A helix-borne tyrosine, followed directly by a second tyrosine and a proline, marks the site that a 94-residue minibinder addresses on a GP-PDE domain-containing protein from Oceanospirillales. All structures and binding changes described here are computed, and none is measured.

Target sequence: MKQLLLLMLSFSSFSRPLMIAHAGGGINGMNYTNSLEAMDANYAKGFRYFELDFSWTSDNELVCLHDWKKRFKKVFGYKLKKPLTFQQFQKILIKTKSVHPCTPETLAQWLIKHPDARVITDVKHNNLQAITKLRDYYPSMMPQFIIQFYQPYEYQALKKLGFKDLIWILYQYDGSKKSVITEAQKMNLVAISMRASQAKKKTYQQLLKLGKKIFVYTINKQDKVNKLHNIYGVTGFYTDFLNP

Starting binder: MSERIEALLRLVRSFGEYVRREVPPGDREELSRAIEALERDPSLETARALAEALEAYYRRKRRGDPSRPIRYQARIGFLLGKAVLEAMEEERRR

Predicted structure:
Amino acid sequence: MKQLLLLMLSFSSFSRPLMIAHAGGGINGMNYTNSLEAMDANYAKGFRYFELDFSWTSDNELVCLHDWKKRFKKVFGYKLKKPLTFQQFQKILIKTKSVHPCTPETLAQWLIKHPDARVITDVKHNNLQAITKLRDYYPSMMPQFIIQFYQPYEYQALKKLGFKDLIWILYQYDGSKKSVITEAQKMNLVAISMRASQAKKKTYQQLLKLGKKIFVYTINKQDKVNKLHNIYGVTGFYTDFLNP
Amino acid sequence: MSERIEALLRLVRSFGEYVRREVPPGDREELSRAIEALERDPSLETARALAEALEAYYRRKRRGDPSRPIRYQARIGFLLGKAVLEAMEEERRR
């Protein structure tokens, strides 16, 4: 009875999925902001895990931005012909009346004020170079980062940089479903992140039997979270608008 | 000790690894000594000593080349030192 009770308590304490604020989480109905305001609002709601997008400026600095096209226009209201310099981006931040996407420095300041918060990185281009720059410029942030990577060859390089918490996210991976299984067996991961449709496939369900965790992006309906969690064993969810 | 202080001390440890690797020899000993003292005995006294050392280091580096990482790292160290001290002051009042 005592061991059954301990197992039941352990099972109960693992039943709640991790909720991740996608791009800082929603604010006033807007998603994809990667903004200090979104992070503040969602932290106050109880979020402790924030996925943030990083883009390169034309002079090789980083800003918290999904892309220089569609999402730049969404956040700032106009189109660009090419990426801005870091100084140009900072000038826009001074003038904007809307939200303030982070920079690595303002992110580091925010993280110091919220030491229990974690950031899951999403860098579409030159990920290893971006993560190396973040480590070199802001070494105190390393314990608060969970690094997403896209291709299996990145795994060893990230471990060598000193990052311990790694997520393999599949949206850029075009290898076979079987190759996901074989490559994942070679890695120690926080989770493998995928679309809901992938998480339901019998092939990807084998990852659970191998002791891997599955996270799903992006889910904004609670009943879908409940189904994916209770039926398909998904333990983490990227969300714009759900509560933690 | 509070969860917030424990989390801040993890950031201090990471900053200490940076100090050993990257901080110039002339500044390294003072920072390392203050970090190690806080890690051995997390207290208001050791937090204040670290915050003062990090502020002094930042004041020496903030006039440097803005394109160099050391200025940014020193500023973040200064903010981290303040956060630790503030957390220890709050803990003492409880």

The binder's helix 4 lies against that tyrosine, target Y137, while helix 1 runs past target P115 and the stretch from P139 to Q144. Each variant is compared with the parent sequence, the best design up to that point. All swaps are in the binder.

## Variant 1: L8V + I76T

L8V + I76T presumably makes the binder far inferior to the parent sequence. In helix 1, V8 keeps the leucine's contact with target P115. In helix 4, I76 rests against target A108 and Y138, whereas the smaller, polar threonine only grazes them. Lost packing is a plausible cause, though V8 may share responsibility.

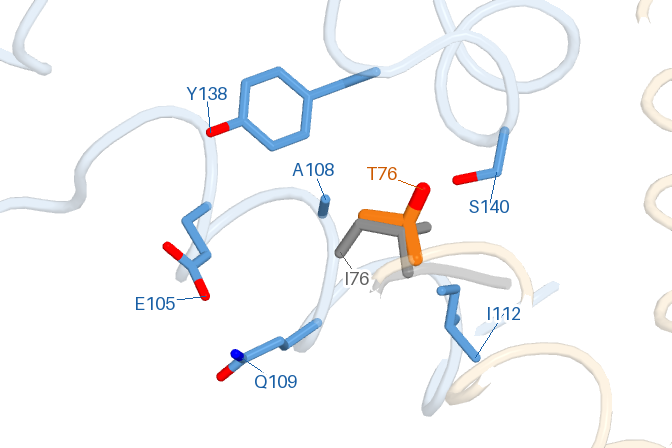
I76T near target A108, I112 and Y138, with the old side chain gray, the new one orange and target residues blue. Each close-up shows one of several predicted models, with close polar atoms joined by dashes; the text counts only contacts that most of the models share.

## Variant 2: A7Y + Q73M

The predicted grip of A7Y + Q73M loosens sharply, and the binder cannot be placed reliably. In the parent, A7 sits against target P115, and Q73 hydrogen-bonds to the backbone of target D136. A tyrosine may be too bulky for the alanine's space, and methionine lacks glutamine's polar tip.

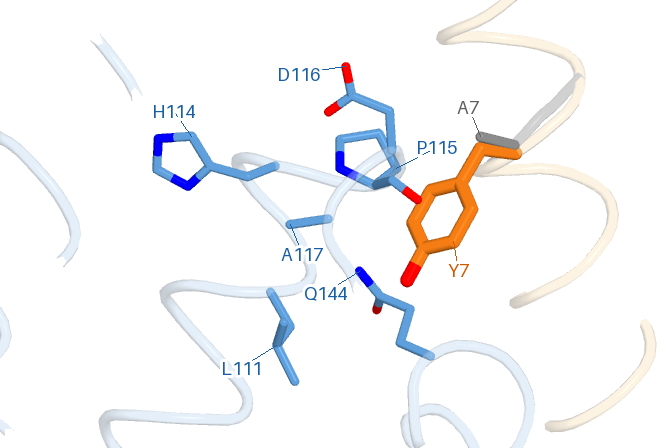
A7Y overlaid on the parent's pose, near target H114, P115 and D116.

## Variant 3: R4M + L80M

R4M + L80M is predicted to perform far worse, with no dependable binding arrangement. In the parent, R4 only brushes target K113 and P115, and L80 only brushes I112 and S140. Such light contacts do not explain so large a loss.

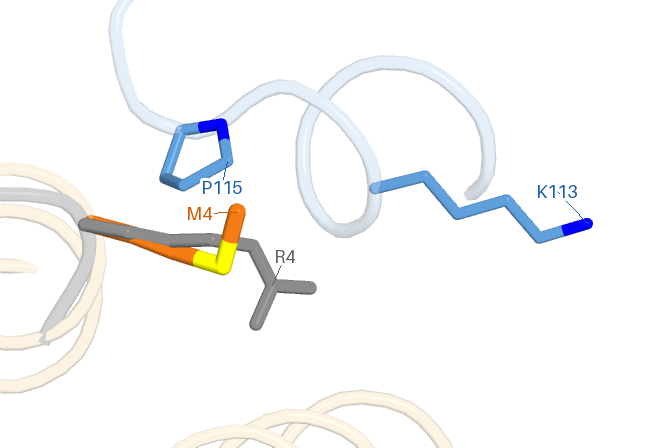
R4M overlaid on the parent's pose, beside target K113 and P115.

## Variant 4: F15Y + A56G

F15Y + A56G presumably makes a superior binder, and it becomes the parent sequence. F15 in helix 1 has no lasting target contact, but Y15 settles against target P139. Position 56, in helix 3, makes no lasting contact in either form. Aromatic rings pair well with proline, so Y15 is the likelier contributor.

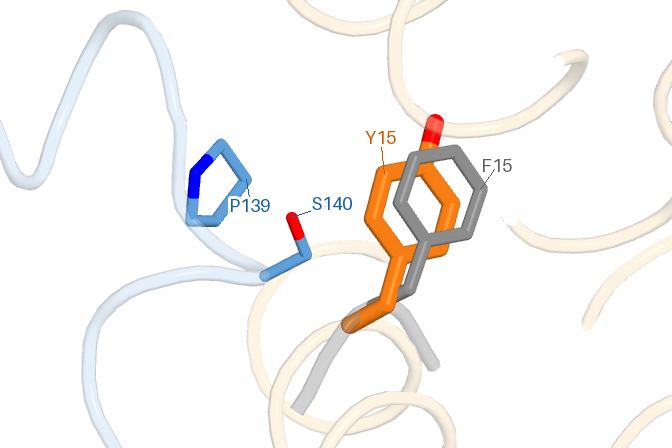
F15Y beside target P139 and S140.

## Variant 5: Y18G + P69K

The modelled grip of Y18G + P69K tightens, and both swaps are carried forward. G18 gives up most of the tyrosine's contact with target P139. K69 keeps the proline's contact with target Y137 and also reaches D136. Meanwhile, binder Y15 shifts from P139 to S140, and binder R21 meets target R135 and forms a salt bridge with D136. Positive charge near this aspartate may account for the gain.

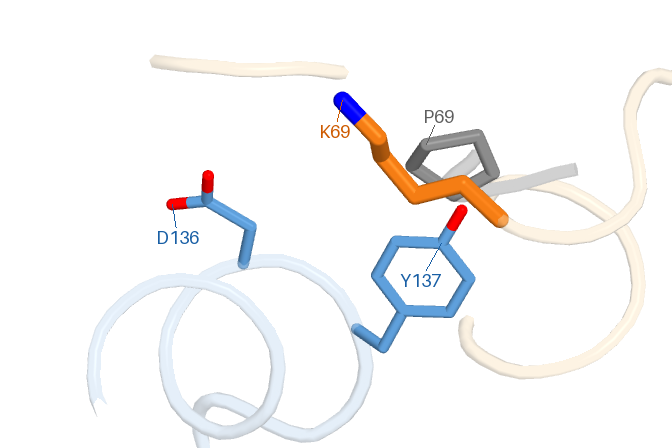
P69K beside target D136 and Y137.

## Variant 6: R75K + L79N

R75K + L79N is expected to perform on par with the parent sequence, which stays. Lysine preserves arginine's salt bridge with target E105, suggesting that either cation serves. N79 retains only a trace of the leucine's contact with target Q109, at no evident net cost.

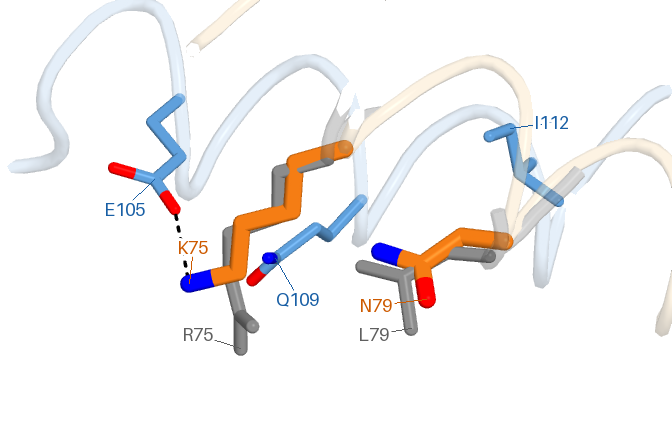
R75K + L79N near target E105, Q109 and I112.

## Variant 7: R68K + Q73W

R68K + Q73W presumably leaves binding about level, so neither swap is kept. K68, in helix 4, maintains the salt bridge with target E61. W73 loses the hydrogen bond to target D136 but lies against Y137 and P139, which may compensate.

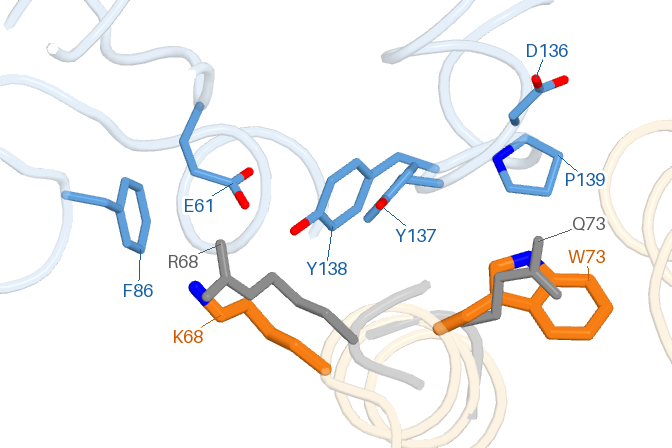
R68K + Q73W near target E61, D136, Y137 and P139.

## Variant 8: R4Q + Q73H

The computed grip of R4Q + Q73H neither tightens nor loosens appreciably, and the parent stands. R4 by now rests on target P115, which Q4 only skims. H73 trades target D136 and Y137 for contact with P139. Again, the hydrogen bond from position 73 looks replaceable.

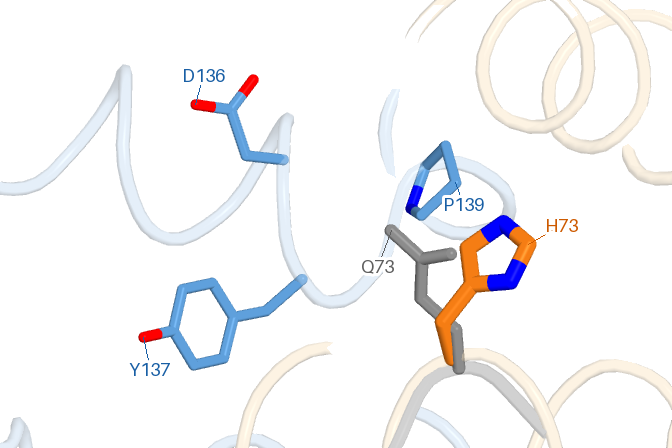
Q73H near target D136, Y137 and P139.

## Variant 9: R10Y + L80V

R10Y + L80V is predicted to perform worse than the parent sequence. Y10 makes fuller contact with target P143 than arginine does, and V80 still meets target I112. Binder Q73 moves its hydrogen bond from D136 to a backbone pairing with Y137. These contacts offer no clear reason for the decline.

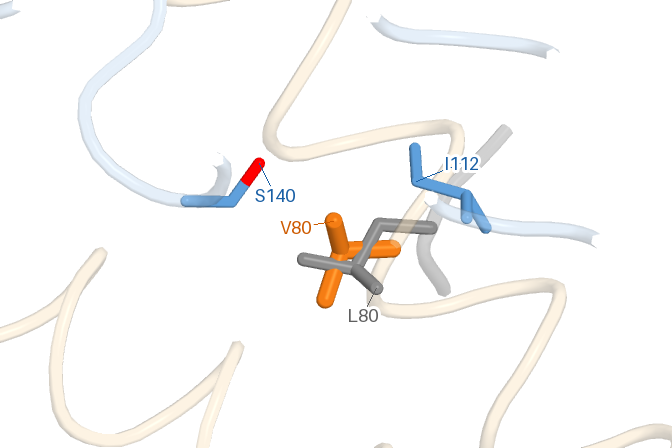
L80V beside target I112 and S140.

## Variant 10: L11S + E22D

L11S + E22D presumably yields a superior binder, which becomes the parent sequence. L11 lies against target I112, S140 and Q144, whereas serine stays with S140 and hydrogen-bonds to its backbone. E22 holds a negative charge close to target D136, and the shorter aspartate scarcely reaches it. Binder R10 also settles onto target P143. The new bond, reduced repulsion or both could underlie the gain.

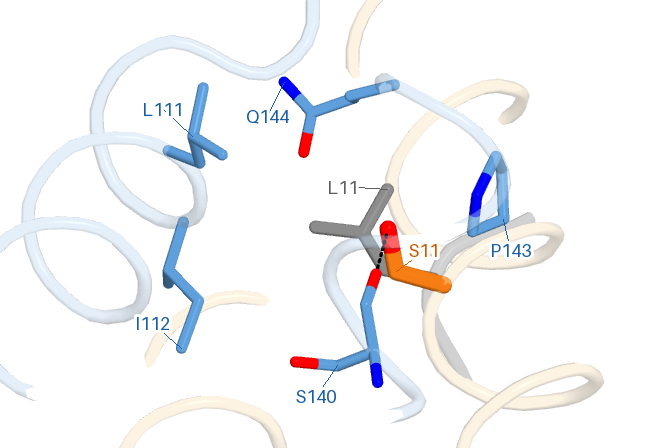
L11S near target I112, S140 and Q144.

## Variant 11: L8I + R68N

The predicted grip of L8I + R68N loosens, and the variant is dropped. I8 still contacts target P115, but neutral N68 loses the salt bridge with target E61. Since lysine keeps that bridge and is tolerated, the missing charge is a likely cause. However, both variants that replace L8 fare poorly, so I8 may contribute.

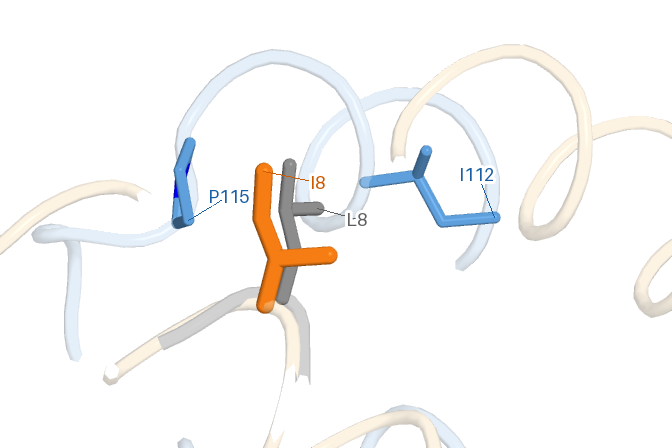
L8I beside target I112 and P115.

## Variant 12: K69R + Y72R

K69R + Y72R is expected to perform much like the parent sequence, which is retained. R69 stays against target Y137 and hydrogen-bonds to the D136 backbone, while binder Q73 loses its bond there. R72 keeps only Y138 of the target's tyrosine pair. The exchanges appear to balance.

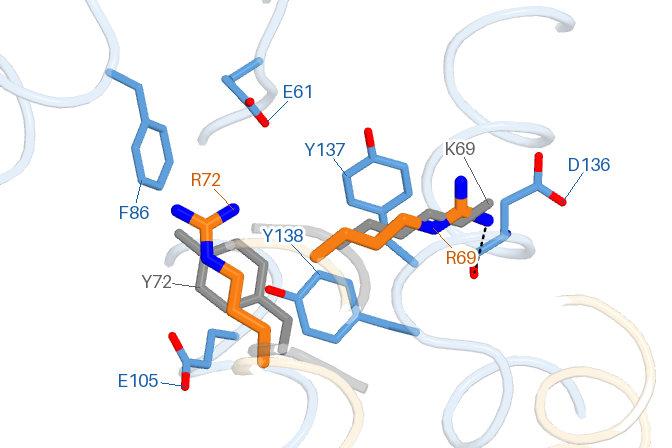
K69R + Y72R near target D136, Y137 and Y138.

## Variant 13: Y72V + I76Q

Y72V + I76Q presumably leaves the binder on par with its parent, and it is not adopted. Valine still touches target Y137 and Y138, so position 72 seems not to need a ring. Q76 leaves target A108 but keeps Y138, adding hydrogen bonds to the Y137 backbone and to S140. These may repay the lost nonpolar contact.

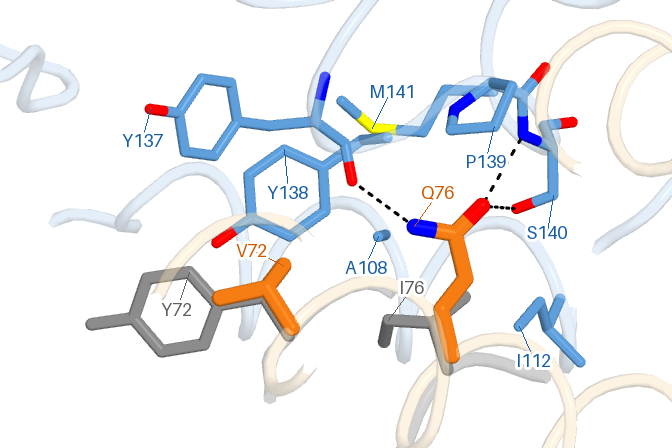
Y72V + I76Q near target A108, Y137, Y138 and S140.

## Variant 14: A7G + Q73K

The modelled grip of A7G + Q73K is essentially unchanged, as is the parent sequence. Glycine loses most of alanine's contact with target P115. K73 preserves the bond to the target D136 backbone and adds contact with P139, although binder D22 now sits near D136's like charge. Shrinking position 7 appears safer than enlarging it.

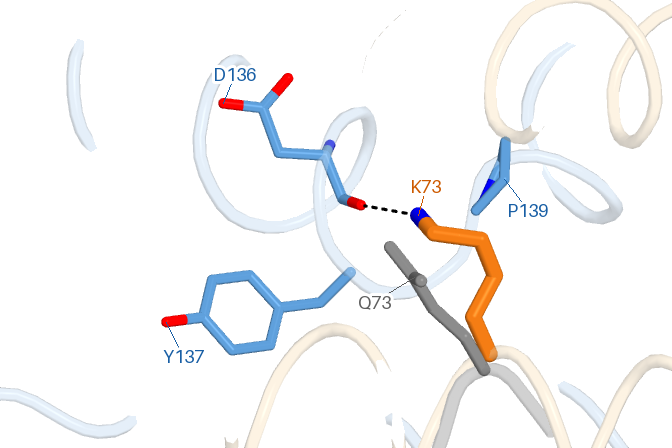
Q73K near target D136, Y137 and P139.

## Variant 15: Q73H + I76E

Q73H + I76E is predicted to perform worse and is set aside. H73 again exchanges target D136 for P139. E76 leaves target A108, touches Y138 and hydrogen-bonds to S140. Because variants carrying H73 or Q76 hold level, suspicion falls on glutamate's charge, which would be costly to bury.

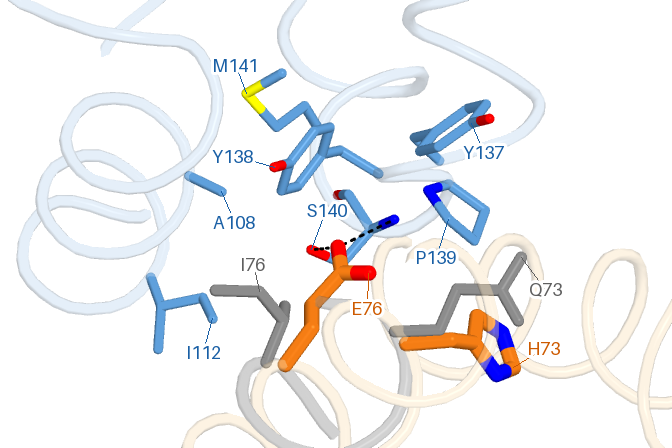
Q73H + I76E near target Y138, P139 and S140.

## Variant 16: R4Y + K69Y

R4Y + K69Y presumably makes the binder far inferior, and its placement becomes uncertain. In the parent, R4 contacts target P115, and K69 lies along D136 and Y137. Both swaps replace a flexible cation with a rigid ring, and their effects cannot be separated.

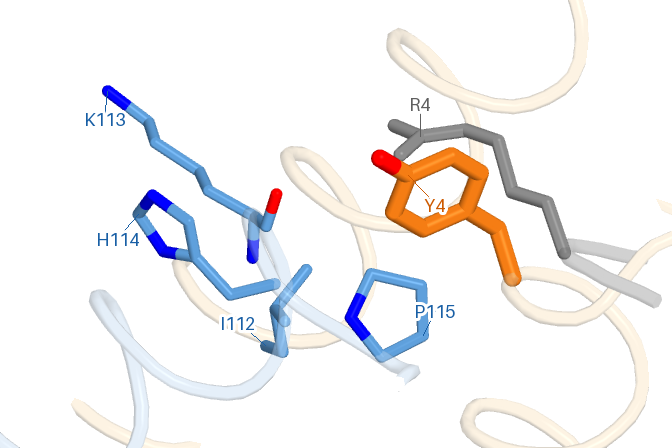
R4Y overlaid on the parent's pose, near target K113 and P115.

## The resulting design

Variant 10 is the best overall, carrying L11S + F15Y + Y18G + E22D + A56G + P69K. It is predicted to bind far better than the starting binder, with a confidently modelled interface.

Final binder: MSERIEALLRSVRSYGEGVRRDVPPGDREELSRAIEALERDPSLETARALAEALEGYYRRKRRGDPSRKIRYQARIGFLLGKAVLEAMEEERRR

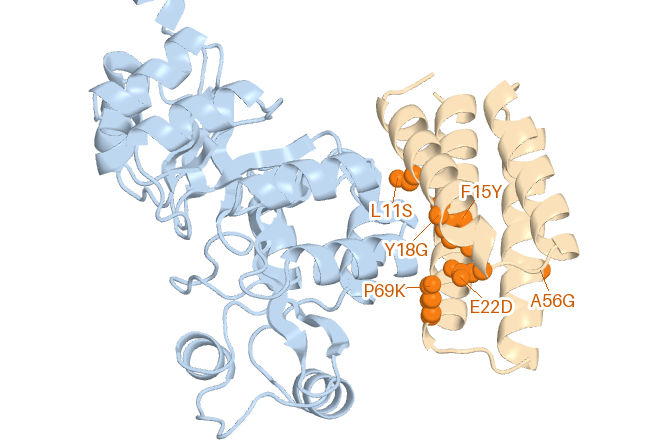
The final complex, with the target pale blue, the binder pale orange and side chains that differ from the start as orange spheres.

## What the target asks of a binder

Along helix 4, the predictions favor arginine or lysine at binder positions 68, 69 and 75, facing target E61, D136 and E105. Position 76 suits isoleucine against target A108 and Y138, or a glutamine that hydrogen-bonds nearby. L80 is best retained against target I112, while positions 72, 73 and 79 accept more varied chemistry.

Along helix 1, they favor a small residue at 7 and leucine at 8 against target P115, with arginine or glutamine at 4. Serines at 11 and 14 bond to the backbone of target S140 and P139.

The predictions argue against tyrosine at 4, 7 or 69, threonine or glutamate at 76, losing the charge at 68, and placing an acid close to target D136. Because every swap comes paired with another, each preference remains an inference.